Engineer: The target is a sigma-70 family RNA polymerase sigma factor from the Terrabacteria group: MNDAEYAQVVVMFEELASLPGGDARCERLRTQLIESCLPLTRHIALRYRGRGQAHEDLVQAASVGLVSAVNRFDLAKGKDFLAFAIPTMMGEVRKHFRDRGWD

The starting antibody Fv, numbered sequentially along its heavy (HC) and light (LC) chains: VH: QVQLVQSGAEVKKPGSSVKVSCKASGGTLSGYAISWVRQAPGQGLEWMGGIEEGGVPPNYAQKFQGRVTITADESTSTAYMELSSLRSEDTAVYYCARDADYDDDDYYSFFHGLGIWGQGTTVTVSS VL: QSALTQPASVSASPGQSITISCTGTSSPGVIRVFYSWYQQHPGKAPKLLIFDATDRPSGVSHRFSGSKSGNTASLTISGLQAEDEADYYCSSLELIIGLVFGTGTKVTVL

Predicted complex (target, then binder):
């Protein structure tokens, strides 16, 4: 994800924050945010490469984290989205390692 | 108050190996990332690698890949770093460091900075 | 690339404020998060001053503050004191390769 793509992600979160709860546009924006950030799941998978887990399984675990991060991120708390999303995705990948009993 | 206590200074010959220990007292290493960082005389800090909790294998800096091995023994709350094929440029102070504690109600937060450092272990490599 | 560049040295008089920059090169596919700052006095282990770019650990003076804009993180030391004379390092996680430390800045109190 390049700087221009991330700037659009930030704009979408700002738009999402401006909408009342329950607005139908919130679900559309969250879907767009998830789709825009999908390349991030591949970066997370690359971080954990070569450690006995298939690439697609790592991408899937990171994607669970991405969806959670998009749904839970609160712009009002003053944190950058990547600073919230990256640990959330890493946490799901670490959970994946624990659940698979990586020996 | 968690403290990281490292093994004592070592003098080594080129081509040998060194293994430095890092013991947590007053707390645990379980559930925290542990990093190894070195500093050559008059030089900056250099990350060598680290071990994450939860059975994830260690991550090594490319410069040290193949020469460094990082392990942990949870039963003794001790981490280890072994550096093989030593050269004179490996003369440095070697630090272990643990993630800072953080208050987080969310399951997915970890690794925000190296908050707890060992005292350092001087390794001198000379013929 | 991949290094975090800091000025080699900064000096100021007691009571002044200084700012230390920490700049990563922009490259495709490089993601840096978790900016932190460390203080190191001679012969001592580094001490964490700032994590998550802006947050202070308990017990760190409010004279230390951190910020980030684009590829540059900054540490500001206000009300400079003699004890602030030390080396300062930034750090970040480069997602794919691991932790990276900045080149270091020697702060001299005149």
């Amino acid at each position: 994800m390049n700087d221009a793509e991330y700037a659009q992600v930030v704009v979408m979160f700002e738009e999402l924050a401006s909408l009342p709860g329950g607005d139908a546009r919130c679900e559309r924006l969250r879907t767009q945010l998830i789709e825009s950030c999908l390349p991030l799941t591949r970066h997370i998978a690359l971080r954990y490469r070569g450690r006995g887990q298939a690439h697609e399984d790592l991408v899937q675990a990171a994607s669970v984290g991405l969806v959670s991060a998009v749904n839970r991120f609160d712009l009002a708390k003053g944190k950058d989205f990547l600073a919230f999303a990256i640990p959330t995705m890493m946490g799901e990948v670490r959970k994946h390692f624990r659940d698979r009993g990586w020996d | 108050q968690v403290q990281l206590v490292q093994s004592g200074a070592e003098v080594k010959k080129p081509g040998s190996s060194v293994k430095v220990s890092c013991k947590a007292s007053g707390g645990t290493l379980s559930g925290y990332a542990i990093s190894w960082v070195r500093q050559a005389p008059g030089q900056g800090l250099e990350w060598m690698g680290g071990i994450e909790e939860g059975g994830v294998p260690p991550n090594y800096a490319q410069k040290f890949q193949g020469r460094v091995t990082i392990t942990a023994d949870e039963s003794t709350s001790t981490a280890y770093m072994e550096l093989s094929s030593l050269r004179s440029e490996d003369t440095a102070v070697y630090y272990c460091a643990r993630d800072a504690d953080y208050d987080d109600d969310d399951y997915y937060s970890f690794f925000h900075g190296l908050g707890i450092w060992g005292q350092g272990t001087t390794v001198t490599v000379s013929s | 690339q991949s290094a975090l560049t800091q000025p080699a040295s900064v000096s100021a008089s007691p009571g002044q404020s200084i700012t230390i920059s920490c700049t990563g090169t922009s490259s495709p596919g490089v993601i840096r998060v978790f900016y932190s700052w460390y203080q190191q006095h001679p012969g001592k282990a580094p001490k964490l001053l700032i994590f998550d770019a802006t947050d202070r650990p308990s017990g760190v003076s409010h004279r230390f503050s951190g910020s980030k804009s684009g590829n540059t993180a900054s540490l500001t030391i206000s009300g400079l004191q003699a004890e602030d004379e030390a080396d300062y390092y930034c750090s970040s996680l480069e997602l794919i390769i691991g932790l990276v430390f900045g080149t270091g800045t020697k702060v001299t109190v005149l």

Analyst: Every structure and binding effect here is a computational prediction, not a measurement.

Engineer: Is the first trial, HC Pro58→Trp with HC Phe110→Leu, enhancing, neutral or detrimental?

Analyst: Strongly detrimental, as predicted. Originally, HC Pro58's backbone hydrogen-bonds to target Arg51, and HC Phe110 rests against target Pro87, Met90 and Arg94. The variant cannot be placed reliably, and neither replacement can be singled out.

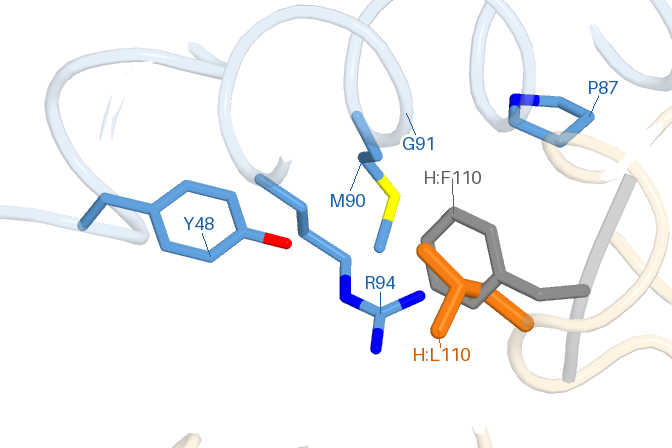
HC Phe110→Leu near target Pro87, Met90 and Arg94, with the old side chain gray, the new one orange and target residues blue. Each close-up shows one of several predicted models, with close polar atoms joined by dashes; a bond that most other predictions lack is treated as absent in the text.

Engineer: Would HC Gly55→Ser be preferred over the current lead?

Analyst: Yes, it is predicted to bind better and becomes the current lead. Glycine makes no steady contact from this CDR-H2 position, whereas serine reaches target Phe97 and Arg98. A small side chain probably fills unused space.

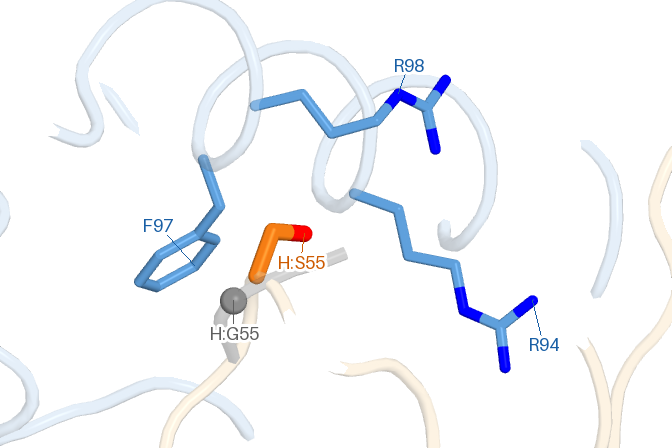
HC Gly55→Ser beside target Arg94, Phe97 and Arg98.

Engineer: Suppose we swap in HC Glu53→Met, Tyr107→Thr and Phe110→Leu. An upgrade?

Analyst: No, a predicted downgrade. Methionine trades glutamate's salt bridges with target Arg94 and Arg98 for a backbone hydrogen bond to Arg94. Threonine loses tyrosine's contact with target Phe84, and leucine keeps target Arg94 but loses Met90. Lost charge pairing and smaller side chains could both contribute.

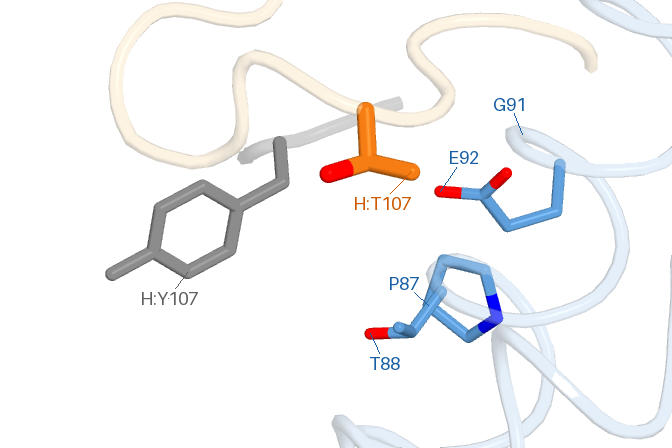
HC Tyr107→Thr near target Pro87 and Thr88, with the old binder laid onto the new pose.

Engineer: How would you classify LC Leu95→Arg?

Analyst: Highly detrimental in the prediction. This CDR-L3 leucine nestles among target His43, Ile44, Ile86 and Met90, its backbone hydrogen-bonding to Arg47. Arginine yields no trustworthy pose, plausibly because it puts positive charge into a largely hydrophobic patch beside another arginine.

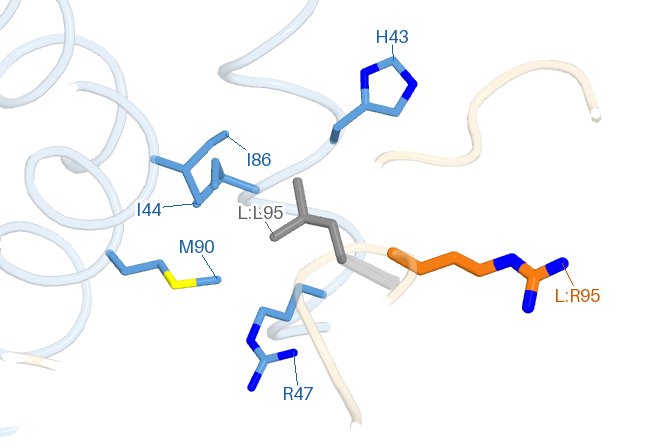
LC Leu95→Arg among target His43, Ile44, Arg47, Ile86 and Met90, with the variant laid onto the earlier pose.

Engineer: Would LC Glu94→Gln be preferable?

Analyst: No, the current lead is predicted to bind better. Both residues only graze target Arg47, so local contacts explain little. Removing negative charge near an arginine may matter. Elsewhere, HC Glu53 loses packing with target Arg94, and HC Tyr108 with target Gly91.

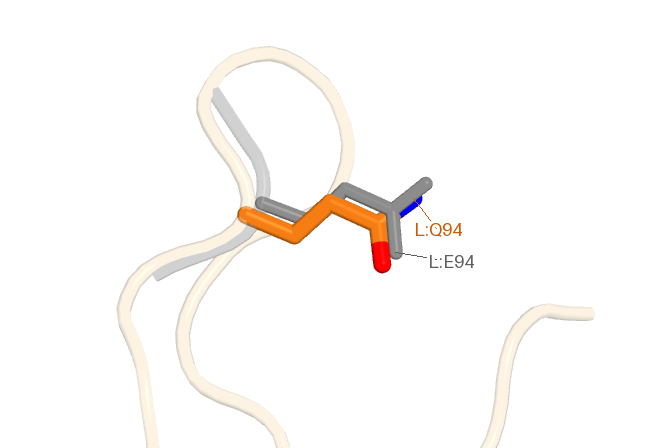
LC Glu94→Gln, with no target residue close enough to be drawn.

Engineer: Would HC Tyr108→Trp with LC Val33→Pro be an upgrade?

Analyst: No, a computed downgrade. Tyrosine lies across target Pro87, Thr88 and Gly91, while tryptophan retains only Pro87. Proline keeps valine's contact with target Ile86 and adds Leu82. The larger ring may fit poorly, or proline may constrain CDR-L1.

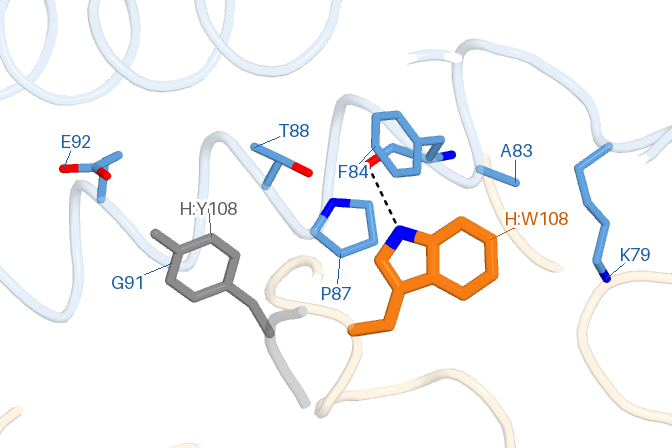
HC Tyr108→Trp near target Pro87, Thr88 and Gly91.

Engineer: What is the effect of HC Val56→Ile, HC His112→Phe and LC Phe34→Leu?

Analyst: Enhancing, by prediction, and all three enter the current lead. Isoleucine keeps valine's neighbors, target Tyr48, Arg94 and Phe97, perhaps filling that space better. Leucine preserves contact with target Pro87, and neither residue at HC 112 steadily contacts the target. These similar contacts leave the gain unexplained.

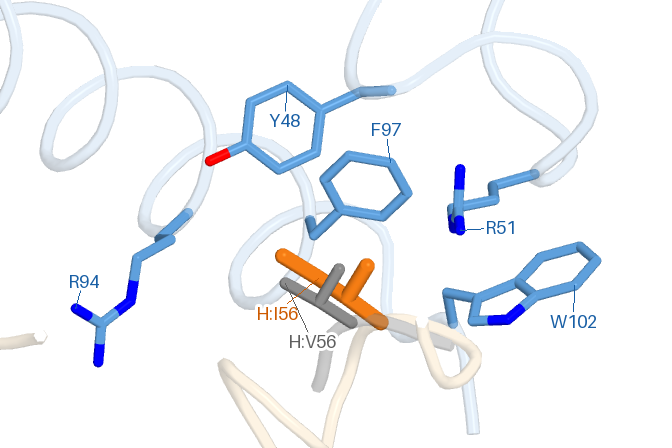
HC Val56→Ile among target Tyr48, Arg94 and Phe97.

Engineer: Would you prefer HC Tyr108→Arg with LC Leu95→Glu and LC Ile96→Asn?

Analyst: No, the current lead is predicted to bind far better. There, HC Tyr108 hydrogen-bonds to target Glu92, LC Leu95 meets target His43, Ile44 and Ile86, and LC Ile96 meets target His43 and Leu46. The variant has no dependable pose. Stripping away hydrophobic side chains is a plausible cause, though the replacements are not separated.

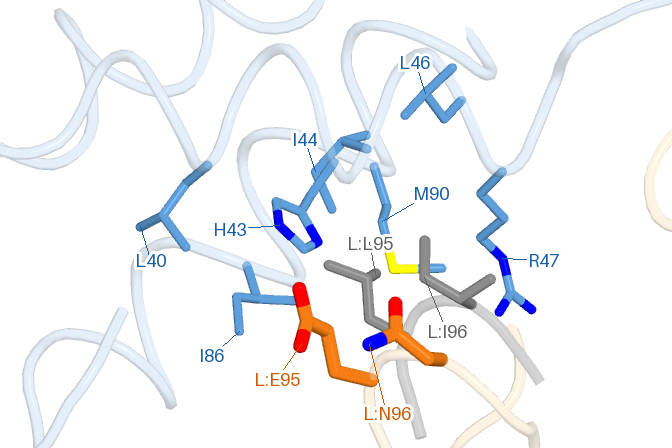
LC Leu95→Glu and Ile96→Asn near target His43, Ile44, Leu46 and Ile86.

Engineer: Suppose we introduce LC Ser26→Gly, Leu34→Glu and Asp52→Asn. An upgrade?

Analyst: No, a large predicted downgrade. Glutamate only brushes target Pro87, where leucine sat closely. Asparagine loses aspartate's salt bridge and backbone hydrogen bond with target Lys79. LC 26 makes no steady contact either way, so lost packing and charge pairing seem the likelier causes.

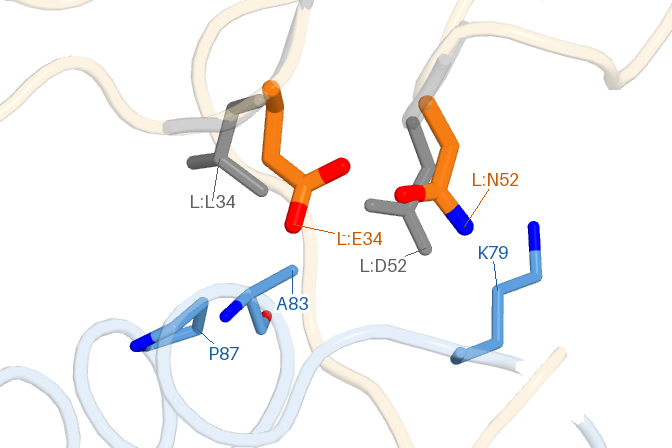
LC Leu34→Glu and Asp52→Asn near target Lys79, Ala83 and Pro87.

Engineer: How do you classify HC Phe110→Pro with LC Thr54→Ser?

Analyst: As enhancing in the model, so both join the current lead. Phenylalanine's contacts with target Met90 and Arg94 vanish, as does threonine's hydrogen bond to target Lys79, and neither newcomer makes steady contact. However, HC Tyr107 now lies against target Asp74 and Lys77, hydrogen-bonding to Asp74's backbone. Proline may reshape CDR-H3, but its contribution is not isolated.

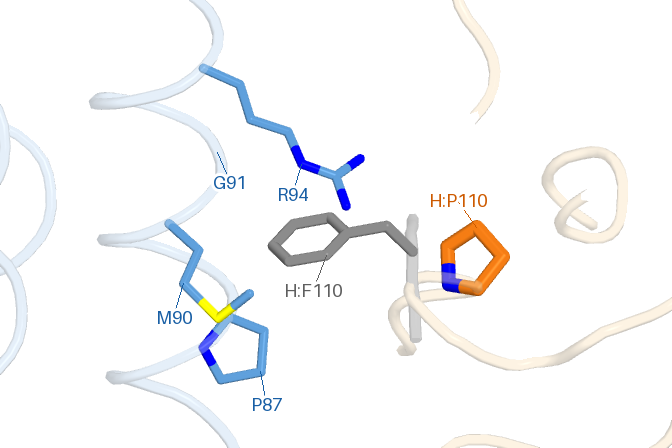
HC Phe110→Pro near target Pro87, Met90 and Arg94.

Engineer: Would LC Leu34→Phe with LC Ser54→Thr be preferred?

Analyst: No, the current lead is expected to bind better. Phenylalanine keeps target Pro87 but loses leucine's contact with Met90. Threonine restores the hydrogen bond to target Lys79, yet HC Tyr107 leaves target Asp74 and Lys77. The regained bond apparently cannot compensate.

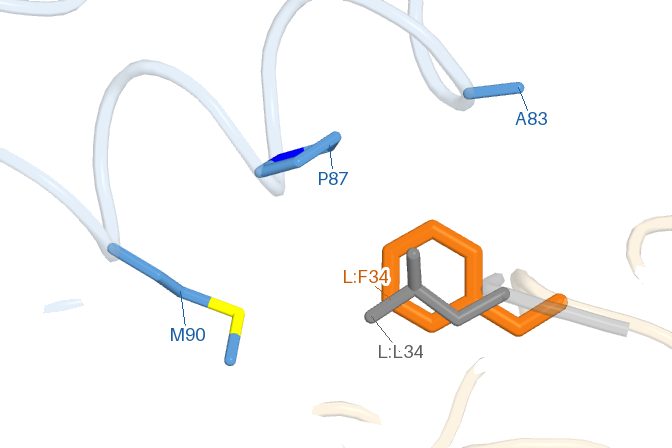
LC Leu34→Phe beside target Ala83, Pro87 and Met90.

Engineer: Would swapping in HC Ser55→Arg, Asp106→Gly and Tyr108→Phe be an upgrade?

Analyst: No, a steep predicted downgrade. Arginine still touches target Phe97, but loses serine's hydrogen bonds to the backbone of Phe97 and Arg98 and brings like charges together. HC 106 and 108 make at most glancing contacts before and after, though HC Tyr107 loses target Asp74 and Lys77. The blame may be shared.

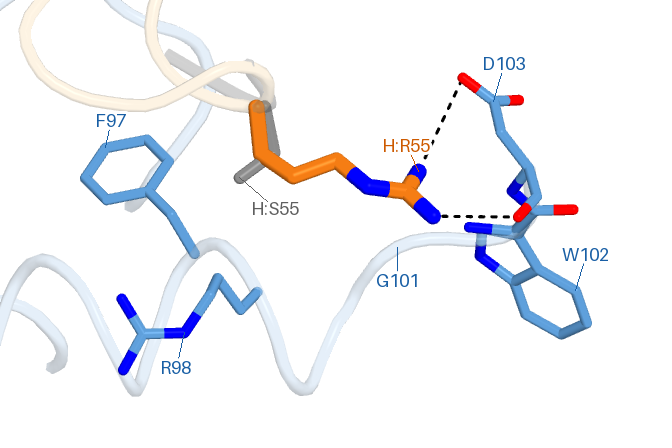
HC Ser55→Arg near target Phe97, Arg98 and Trp102.

Engineer: How would you class HC Ser55→Gly with LC Leu34→Phe and LC Ser54→Thr?

Analyst: Severely detrimental, as modelled. Glycine gives up serine's hydrogen bonds to the backbone of target Phe97 and Arg98. Phenylalanine again misses target Met90, and threonine only skims target Lys79. The LC pair alone costs less, which suggests HC Ser55 matters in itself.

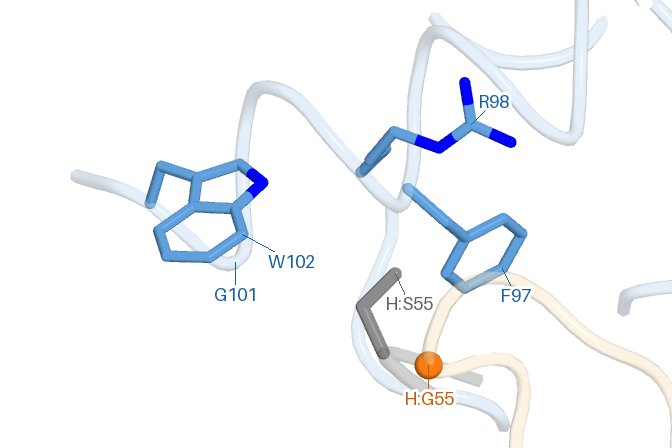
HC Ser55→Gly beside target Phe97 and Arg98.

Engineer: Would HC Glu53→Gln with HC Ser109→Gly be favored?

Analyst: No, predicted binding is better with the current lead. Glutamine hydrogen-bonds to target Arg98 and Arg94's backbone but forfeits the Arg98 salt bridge. Glycine exchanges serine's contact with target Pro87 for a backbone hydrogen bond to Arg94, while HC Tyr107 loses target Asp74 and Lys77. Lost charge or a looser CDR-H3 could explain it.

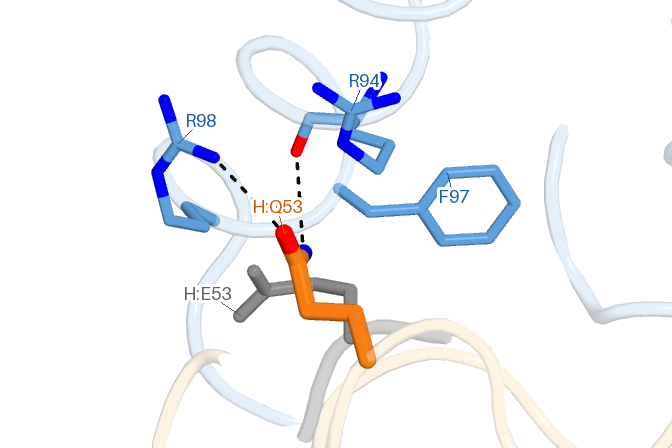
HC Glu53→Gln near target Arg94, Phe97 and Arg98.

Engineer: Suppose we swap in LC Leu93→Asp. An upgrade?

Analyst: No, a predicted downgrade. Leucine leans against target Arg47 and Met90. Aspartate forms a salt bridge with Arg47 but abandons Met90, and HC Glu52 loses its salt bridge with target Arg94. Hydrophobic contact seems worth more here than the new charge pair.

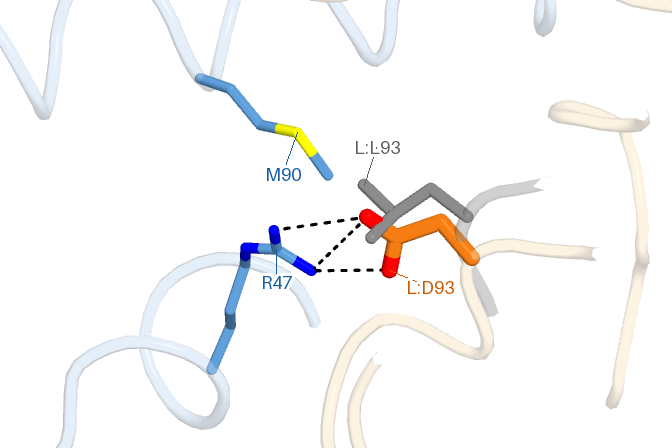
LC Leu93→Asp beside target Arg47 and Met90.

Engineer: Which design is best overall?

Analyst: The one carrying HC Gly55→Ser, Val56→Ile, Phe110→Pro and His112→Phe, plus LC Phe34→Leu and Thr54→Ser. It is predicted to bind far better than the start, with a confidently modelled interface: VH: QVQLVQSGAEVKKPGSSVKVSCKASGGTLSGYAISWVRQAPGQGLEWMGGIEEGSIPPNYAQKFQGRVTITADESTSTAYMELSSLRSEDTAVYYCARDADYDDDDYYSPFFGLGIWGQGTTVTVSS VL: QSALTQPASVSASPGQSITISCTGTSSPGVIRVLYSWYQQHPGKAPKLLIFDASDRPSGVSHRFSGSKSGNTASLTISGLQAEDEADYYCSSLELIIGLVFGTGTKVTVL

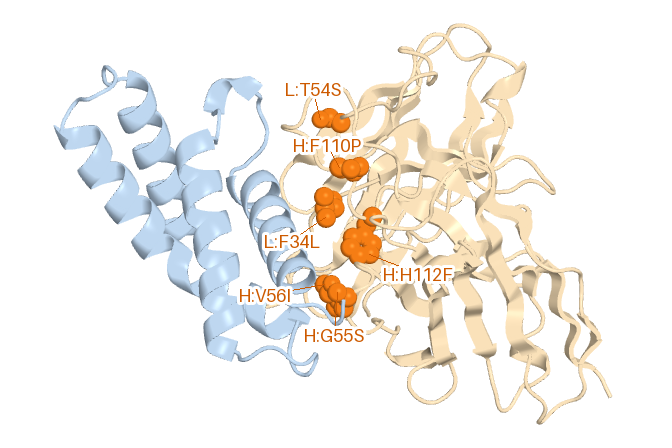
The whole final complex, with the target pale blue, the binder pale orange and side chains that differ from the start as orange spheres.

Engineer: What does this target want from a binder?

Analyst: The predictions favor acidic residues facing its basic ones: HC Glu52 at target Arg47 and Arg94, HC Glu53 at target Arg98, and LC Asp52 at target Lys79. They favor aliphatic side chains at LC 34, 93, 95 and 96, covering the helical surface around target His43, Ile44, Leu46, Pro87 and Met90.

Near target Phe97, they favor a small hydrogen-bonding serine at HC 55 beside a branched hydrophobic residue at HC 56. In CDR-H3, the best design sets HC Tyr107 against target Asp74, Lys77 and Phe84, and HC Phe111 against target Met90 and Arg94.

They disfavor charging the hydrophobic LC positions, even to gain a salt bridge, as well as neutralizing the acidic residues or dislodging HC Tyr107. Much of this rests on combined replacements; the clearest individual evidence is for HC Ser55 and LC Leu93, Glu94 and Leu95.